The target was a lipid/polyisoprenoid-binding YceI-like domain-containing protein from a Planctomycetota bacterium.

Target sequence: MKYTLLLALPALIAAPLLMNNASTGATAPAIAPSSALKPATFQIDTSHSWILFKVNHLGIGTAWGSFNKFEGSFMLDSEDAANNSVSLTIDPSSVDTNDKKRDDHMKGPDFFNAKEFPTVTFNSTKVSGDGDTFKVTGTLAMLGKEKEIVVTMSKVGEGEDPWGNYRAGFEGSFIIDRTEFGMDYLKEGGLGKQVTMTLAFEGVRE

Starting nanobody (VHH), numbered sequentially along the chain: EVQLVESGGGVVQPGGSLRLSCVASRIITRISVMAWYRQTPGNQRDWLATIWSSGDANYADSVKGRFTVSRDNAKNTVYLQMNSLRPEDTALYYCRDERLLYWGQGTLVTVSS

Modelled complex:
Amino acid sequence: MKYTLLLALPALIAAPLLMNNASTGATAPAIAPSSALKPATFQIDTSHSWILFKVNHLGIGTAWGSFNKFEGSFMLDSEDAANNSVSLTIDPSSVDTNDKKRDDHMKGPDFFNAKEFPTVTFNSTKVSGDGDTFKVTGTLAMLGKEKEIVVTMSKVGEGEDPWGNYRAGFEGSFIIDRTEFGMDYLKEGGLGKQVTMTLAFEGVRE
Amino acid sequence: EVQLVESGGGVVQPGGSLRLSCVASRIITRISVMAWYRQTPGNQRDWLATIWSSGDANYADSVKGRFTVSRDNAKNTVYLQMNSLRPEDTALYYCRDERLLYWGQGTLVTVSS
Repeated sequence: MKYTLLLALPALIAAPLLMNNASTGATAPAIAPSSALKPATFQIDTSHSWILFKVNHLGIGTAWGSFNKFEGSFMLDSEDAANNSVSLTIDPSSVDTNDKKRDDHMKGPDFFNAKEFPTVTFNSTKVSGDGDTFKVTGTLAMLGKEKEIVVTMSKVGEGEDPWGNYRAGFEGSFIIDRTEFGMDYLKEGGLGKQVTMTLAFEGVRE
Repeated sequence: EVQLVESGGGVVQPGGSLRLSCVASRIITRISVMAWYRQTPGNQRDWLATIWSSGDANYADSVKGRFTVSRDNAKNTVYLQMNSLRPEDTALYYCRDERLLYWGQGTLVTVSS
């Protein structure tokens, strides 16, 4: 299932149907496609996207978890990255560390306090970069506090899927200090302050 | 800025029903994750329900089974259907845009005994 999207040539004019001889067996370049994409909004496909975190435990190991419920969208403008944007809303009660007691504790006041703060959000304010690498500046809101963060995201790929949709995929990671949001449980007692967030998103074009 | 306007509050007898509405601004309007909260005098706002763009909903234990949140995306509106109302449901009810973190003005519900 190979899909090759060659770049559009700026001078490509409609090829007239006047030519009846398709090149058969020739080694000539493929027929040049017109591939300039218009700016478009993509909805994050949650079933093919991940939000992961890790934190040091006791100075000995690494504790991993995920958030299993979220939604979001991003805008892509292949001609001007400044028009790119991303918005993400996470349900912190969807935290999953593969341990029900720990997950229940993390939903409570020592961590996400999800009954009082039912969402964690990120909304971009500035996007820069080119090609496949983007610097995304935006506001992370968690536990009633807002902080500006900068996230580097890399495009993994884009193209048609087998069902007729157009997809774009991105991944990146960043580090936050959980205590800057008031998440102070065990900050001096063996649970790291720095949390590494890992993001992998596929979006479907609207 | 984004304006959220709640309506449908009023006085209702115990055991009655009431439907609240929250309409988002006509200027820039696509609701995404929306929630309902309530506040009684002297207390913090209590979360009641969240509705996601998919229509999936989460509820606080205190209202589960009695309250239902729903949405009408064409009207940029969310609803809170409140059934089997009790005097302790008397409060100022707020909607919130959980993506943009904006609050509505609130609408008063009084369940009179």

All structures and effects reported here were computed, and none was measured.

## Variant 1: R99T and L101F

The paired CDR3 substitutions R99T and L101F were predicted to impair binding severely relative to the starting design, which served as the template. In that template, binder R99 lay against target S87 and made a backbone hydrogen bond to N123, while binder L101 only grazed target T121, A141 and E146. The variant could not be placed reliably on the target, so its contacts were unknown. Either the shortened side chain at 99 or the new ring at 101 could have been responsible. Neither was kept.

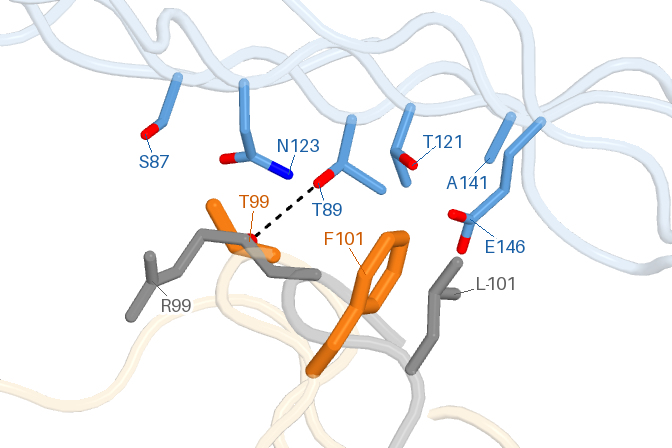
R99T and L101F near target S87, T121, N123 and A141, with old side chains in gray, new ones in orange and target residues in blue. These views use one predicted model apiece and draw its polar contacts as dashes; the discussion ignores those that don't recur across predictions.

## Variant 2: R99Y

Predicted affinity after R99Y alone stood far below that of the template. Again, no dependable model of the complex emerged. Arginine's long, flexible chain had rested on target S87, on a strand with polar side chains. A rigid, uncharged ring may have been unable to lie the same way while preserving the backbone bond to target N123. R99 was retained.

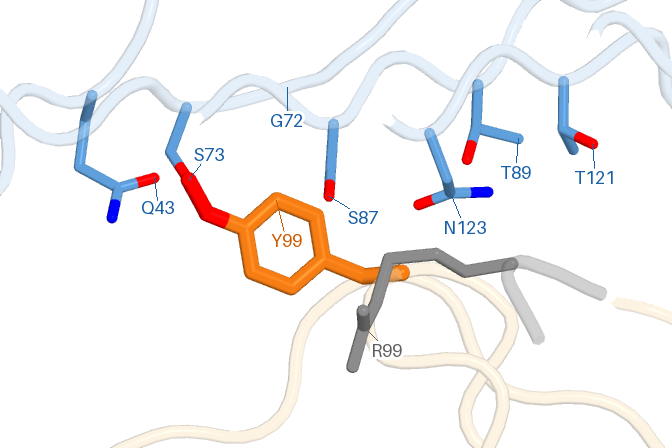
R99Y beside target S73, S87, T89 and N123.

## Variant 3: W52N and S53Y

Once W52N and S53Y were made in CDR2, the binder was predicted to hold the target much more loosely. Binder W52 had spread across target K69, F70, E71, T89, I90 and D91, and binder S53 had hydrogen-bonded to E71 through both backbone and side-chain interactions. The variant's position on the target was uncertain. Asparagine could hardly cover the same area as tryptophan, and tyrosine was much bulkier than serine, but their effects could not be separated. Both were discarded.

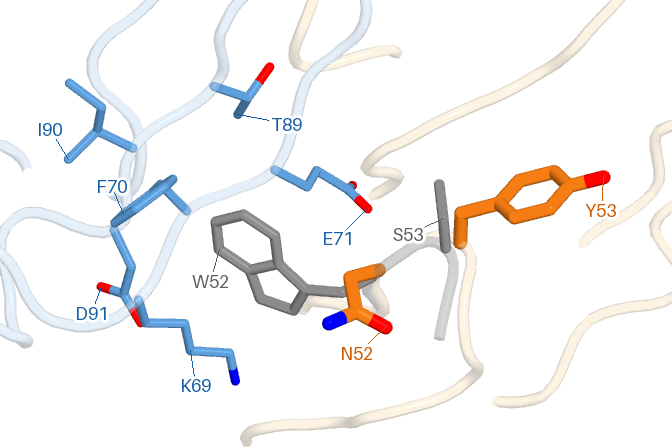
W52N and S53Y, with the variant laid onto the template's pose, near target K69, F70, E71, T89, I90 and D91.

## Variant 4: S54T and D56L

With S54T and D56L introduced in CDR2, the computed affinity fell steeply. Binder S54 had only brushed target E71, whereas binder D56 had formed a salt bridge with target K69. No trustworthy binding geometry was obtained for the variant. Leucine could not pair with the lysine's charge, which offered one explanation, although the extra methyl group at 54 might also have disturbed the loop. The template was unchanged.

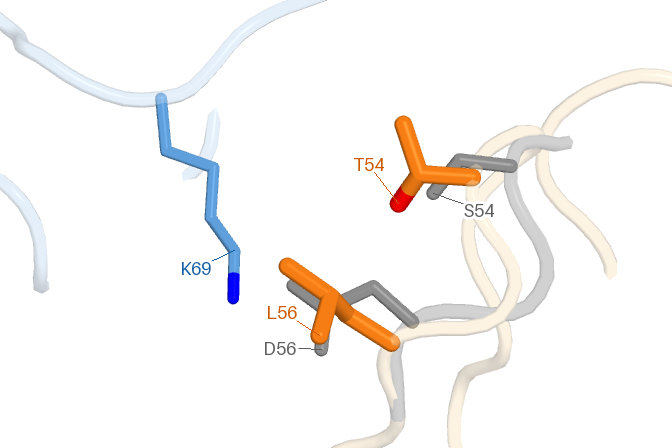
D56L and S54T, shown with target K69.

## Variant 5: V33F

V33F, in CDR1, was predicted to impair binding heavily. The binder's valine had nestled against target E71 and T89, residues also contacted by binder W52. With phenylalanine there, the complex could not be modelled with confidence. The likely reading was that this space suited a compact nonpolar group and that a ring kept the surfaces from meeting. V33 stayed.

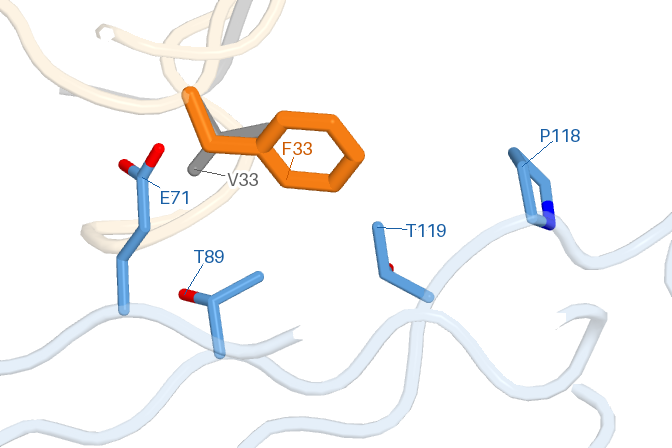
V33F near target E71, T89, P118 and T119.

## Variant 6: S53R

Modelled affinity after S53R in CDR2 stood below that of the template. The backbone hydrogen bond to target E71 survived, but the side-chain bond to E71 was lost. Arginine reached farther, hydrogen-bonding to target Q43 and forming a salt bridge with target E206. These contacts apparently did not compensate for losing the small serine's close fit, perhaps because exposed polar pairs must compete with water. The substitution was dropped.

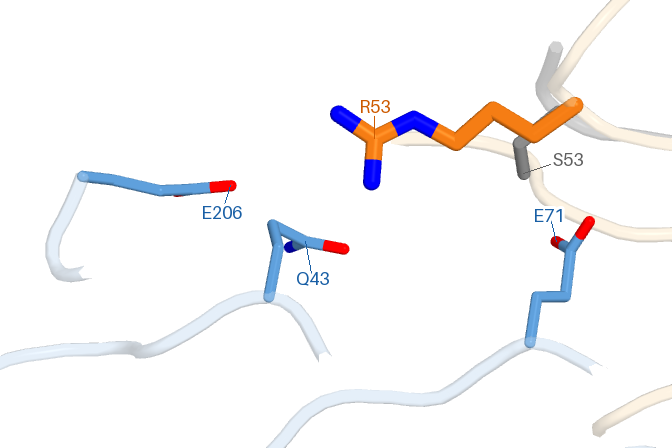
S53R with target Q43, E71 and E206.

## Variant 7: T29E and L100R

Once T29E in CDR1 and L100R in CDR3 were in place, the binder was expected to bind the target more tightly. Neither position made a persistent contact with the target, before or after. Nearby, binder R99 gained a hydrogen bond to target S87. The new charged side chains may have acted indirectly by shifting the loops, but their own contacts did not explain the gain, and neither was tested alone. This variant became the template.

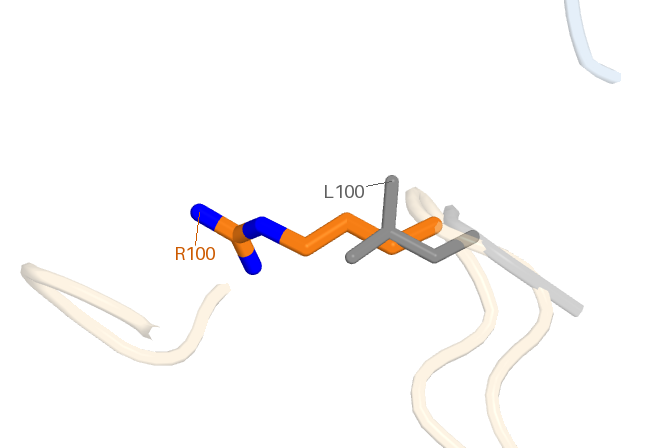
L100R, with no target residue close enough to be drawn.

## Variant 8: L101I

With L101I introduced in CDR3, predicted affinity dropped sharply from that of the new template. Leucine had lightly touched target T121, A141 and E146, while isoleucine leaned on target N123 instead. Binder E98 also lost the hydrogen bond it made to target T119 in the template. Isoleucine branches next to the backbone, which may have nudged CDR3 out of position despite the similar size and chemistry. It was not carried forward.

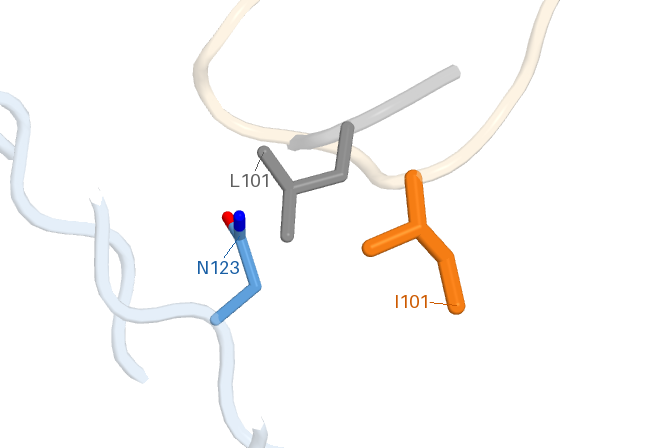
L101I beside target N123, with the old binder laid onto the new pose.

## Variant 9: S53N

S53N in CDR2 was expected to weaken binding a great deal. Like serine, asparagine made backbone and side-chain hydrogen bonds to target E71, and it also pressed against that residue. However, binder V33 lost its own packing on E71. Hydrogen bonding alone was evidently insufficient here, and the larger amide may have displaced the glutamate from its snug fit. Serine was kept.

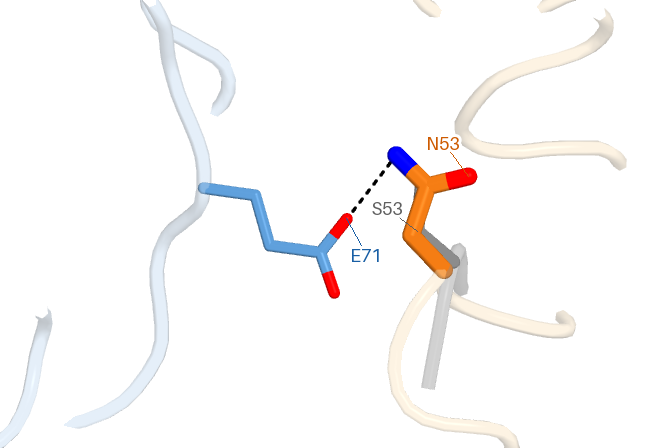
S53N next to target E71.

## Variant 10: N58H and L101Y

Computed affinity after N58H in CDR2 and L101Y in CDR3 stood far beneath the template's. Binder N58 had hydrogen-bonded to target D91, and binder L101 had been in marginal contact with target T121, A141 and E146. No reliable arrangement of the complex was found. Histidine may have missed the geometry needed for D91, or tyrosine may have crowded the CDR3 edge. As in variant 1, the ring at 101 came with another substitution and could not be blamed alone. Neither change was adopted.

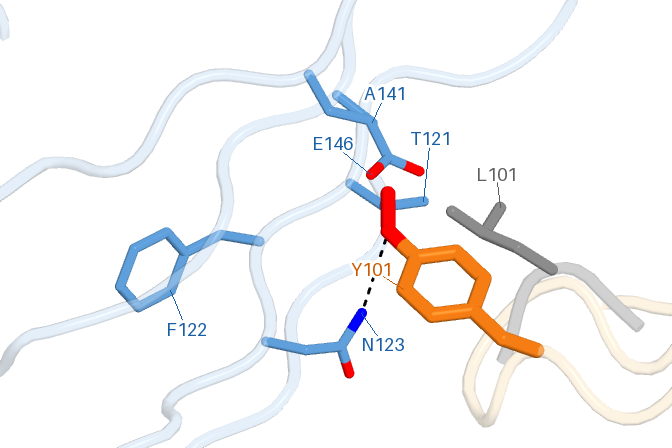
L101Y near target T121, F122, N123, A141 and E146.

## Variant 11: S53W

Once S53W was installed in CDR2, the modelled binder held the target far more loosely. Position 53 kept only its backbone hydrogen bond to target E71. In CDR1, binder R30 gained packing and a hydrogen bond with target Q43, and binder S32 gained a hydrogen bond to target E71. These additions may have reflected a rearrangement around the bulky indole more than a better fit. The template remained as before.

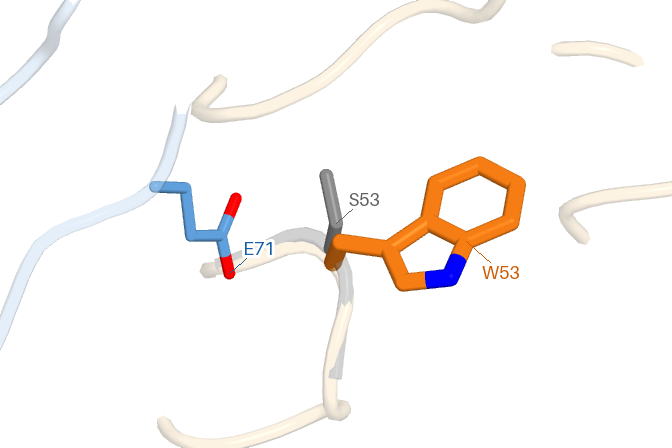
S53W next to target E71.

## Variant 12: S53V

With S53V introduced in CDR2, the expected affinity fell a long way. Valine kept the backbone hydrogen bond to target E71 and packed against it, but had no hydroxyl to bond with the carboxylate. Binder S54 gained a backbone hydrogen bond to E71, while binder V33 lost its contact there, as it had with S53N. Taken together, the variants at 53 suggested a need for both very small size and hydrogen bonding. Serine again stayed.

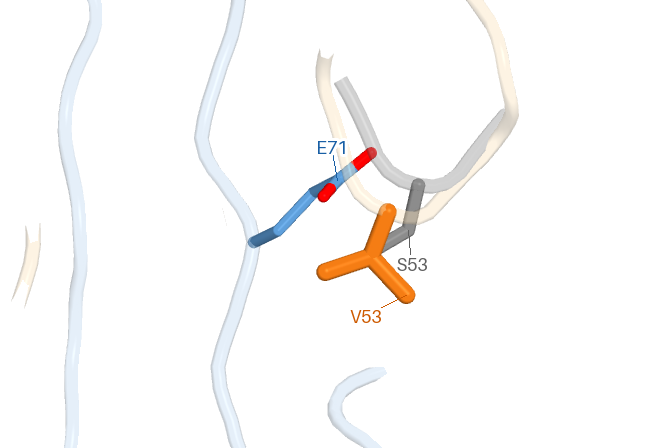
S53V next to target E71.

## Variant 13: L101K

L101K in CDR3 was predicted to improve binding. Where leucine had merely skimmed target T121, A141 and E146, lysine lay against T121 and hydrogen-bonded to it. Its unbranched chain and polar tip plausibly matched threonine, which offers both a methyl group and a hydroxyl, in a way that leucine and isoleucine could not. No salt bridge with target E146 was seen. The variant became the template, carrying T29E, L100R and L101K.

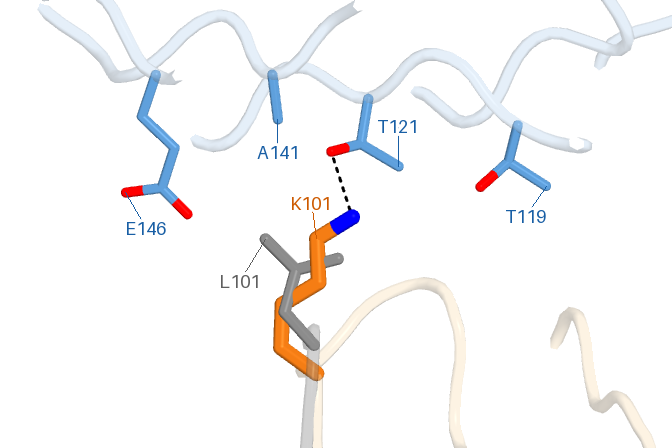
L101K near target T119, T121, A141 and E146.

## Variant 14: S32H

Predicted affinity after S32H in CDR1 stood about level with the template's. Serine and histidine each made only glancing contact with target E71. Binder R99 picked up a hydrogen bond to target S73, without an evident benefit. Position 32 seemed peripheral enough to accept a ring, and the template kept its serine.

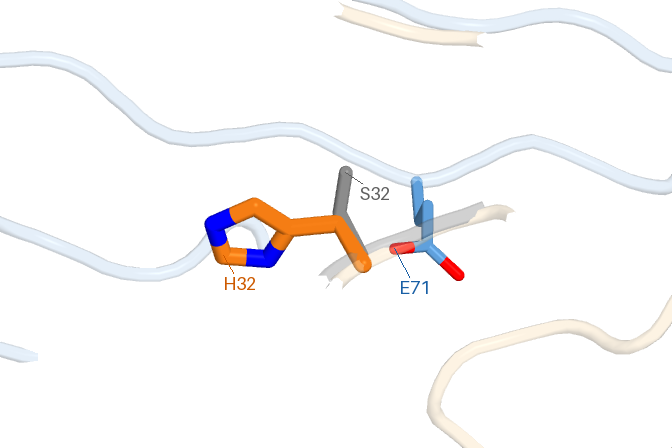
S32H near target E71.

## Variant 15: S32V and D56Y

Once S32V in CDR1 and D56Y in CDR2 were made, the binder was predicted to bind more loosely. Valine at 32 stayed at the fringe of target E71, as serine had. In this template, binder D56 packed against target K69 without the original salt bridge, and tyrosine packed there too. Binder W52, however, lost its contact with K69. The new ring may have drawn the lysine away from the tryptophan, though a contribution from S32V could not be excluded. Both substitutions were rejected.

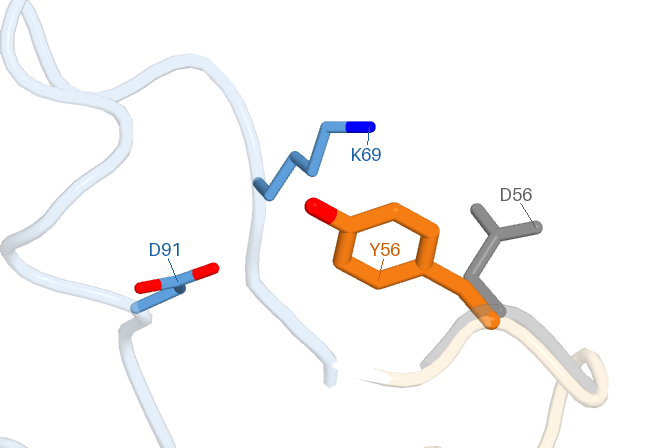
D56Y near target K69 and D91.

## The best design

Variant 13 was the best overall, differing from the start by T29E, L100R and L101K. Its predicted binding was far stronger than the starting design's, and its interface was modelled with confidence.

Final sequence: EVQLVESGGGVVQPGGSLRLSCVASRIIERISVMAWYRQTPGNQRDWLATIWSSGDANYADSVKGRFTVSRDNAKNTVYLQMNSLRPEDTALYYCRDERRKYWGQGTLVTVSS

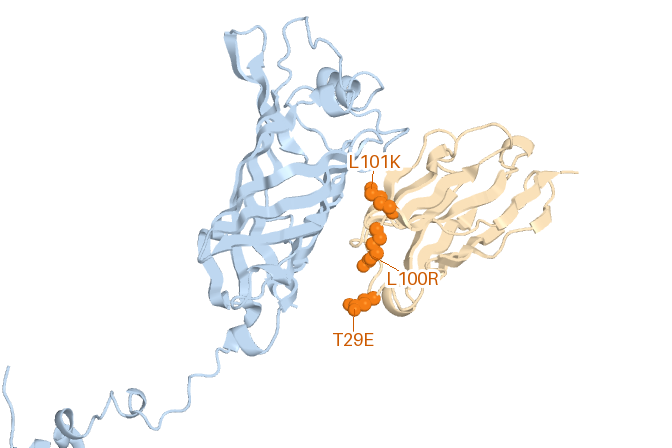
The whole final complex, with the target in pale blue, the binder in pale orange and side chains that differ from the start as orange spheres.

## What the predictions favored

The predictions favored a closely fitted core on the target's strands. Binder W52 supplied a broad aromatic surface over target K69 to E71, T89 to D91 and T119. Beside it, binder V33 provided a compact nonpolar contact with target E71 and T89, and binder S53 a small hydroxyl-bearing side chain for E71. Every replacement tried at 53 lowered predicted affinity, even when it added contacts.

In CDR3, the models preferred long, flexible side chains with polar ends. Binder E98 packed against and hydrogen-bonded to target T119, R99 did the same with S87 while keeping its backbone bond to N123, and K101 did so with T121. The charged pair of binder E29 and R100 was favored together, without steady target contact.

Around this core, binder N58 hydrogen-bonded to target D91 and binder D56 rested on target K69, though neither was changed alone. Binder R30 and framework D61 formed salt bridges with target E206 and K115, respectively, and framework W47 packed on target K115 and P118. These residues were never varied, so their importance remained untested.

The predictions argued against phenylalanine at binder position 33, anything larger than serine at 53, tyrosine at 99 and isoleucine at 101. Rings at 101, hydrophobic replacements at 56 and the loss of W52 also fared poorly, but only in combination with other substitutions. Overall, the models favored preserving the tight fit around target E71 and meeting the target's serine and threonine residues with side chains that could both pack and hydrogen-bond.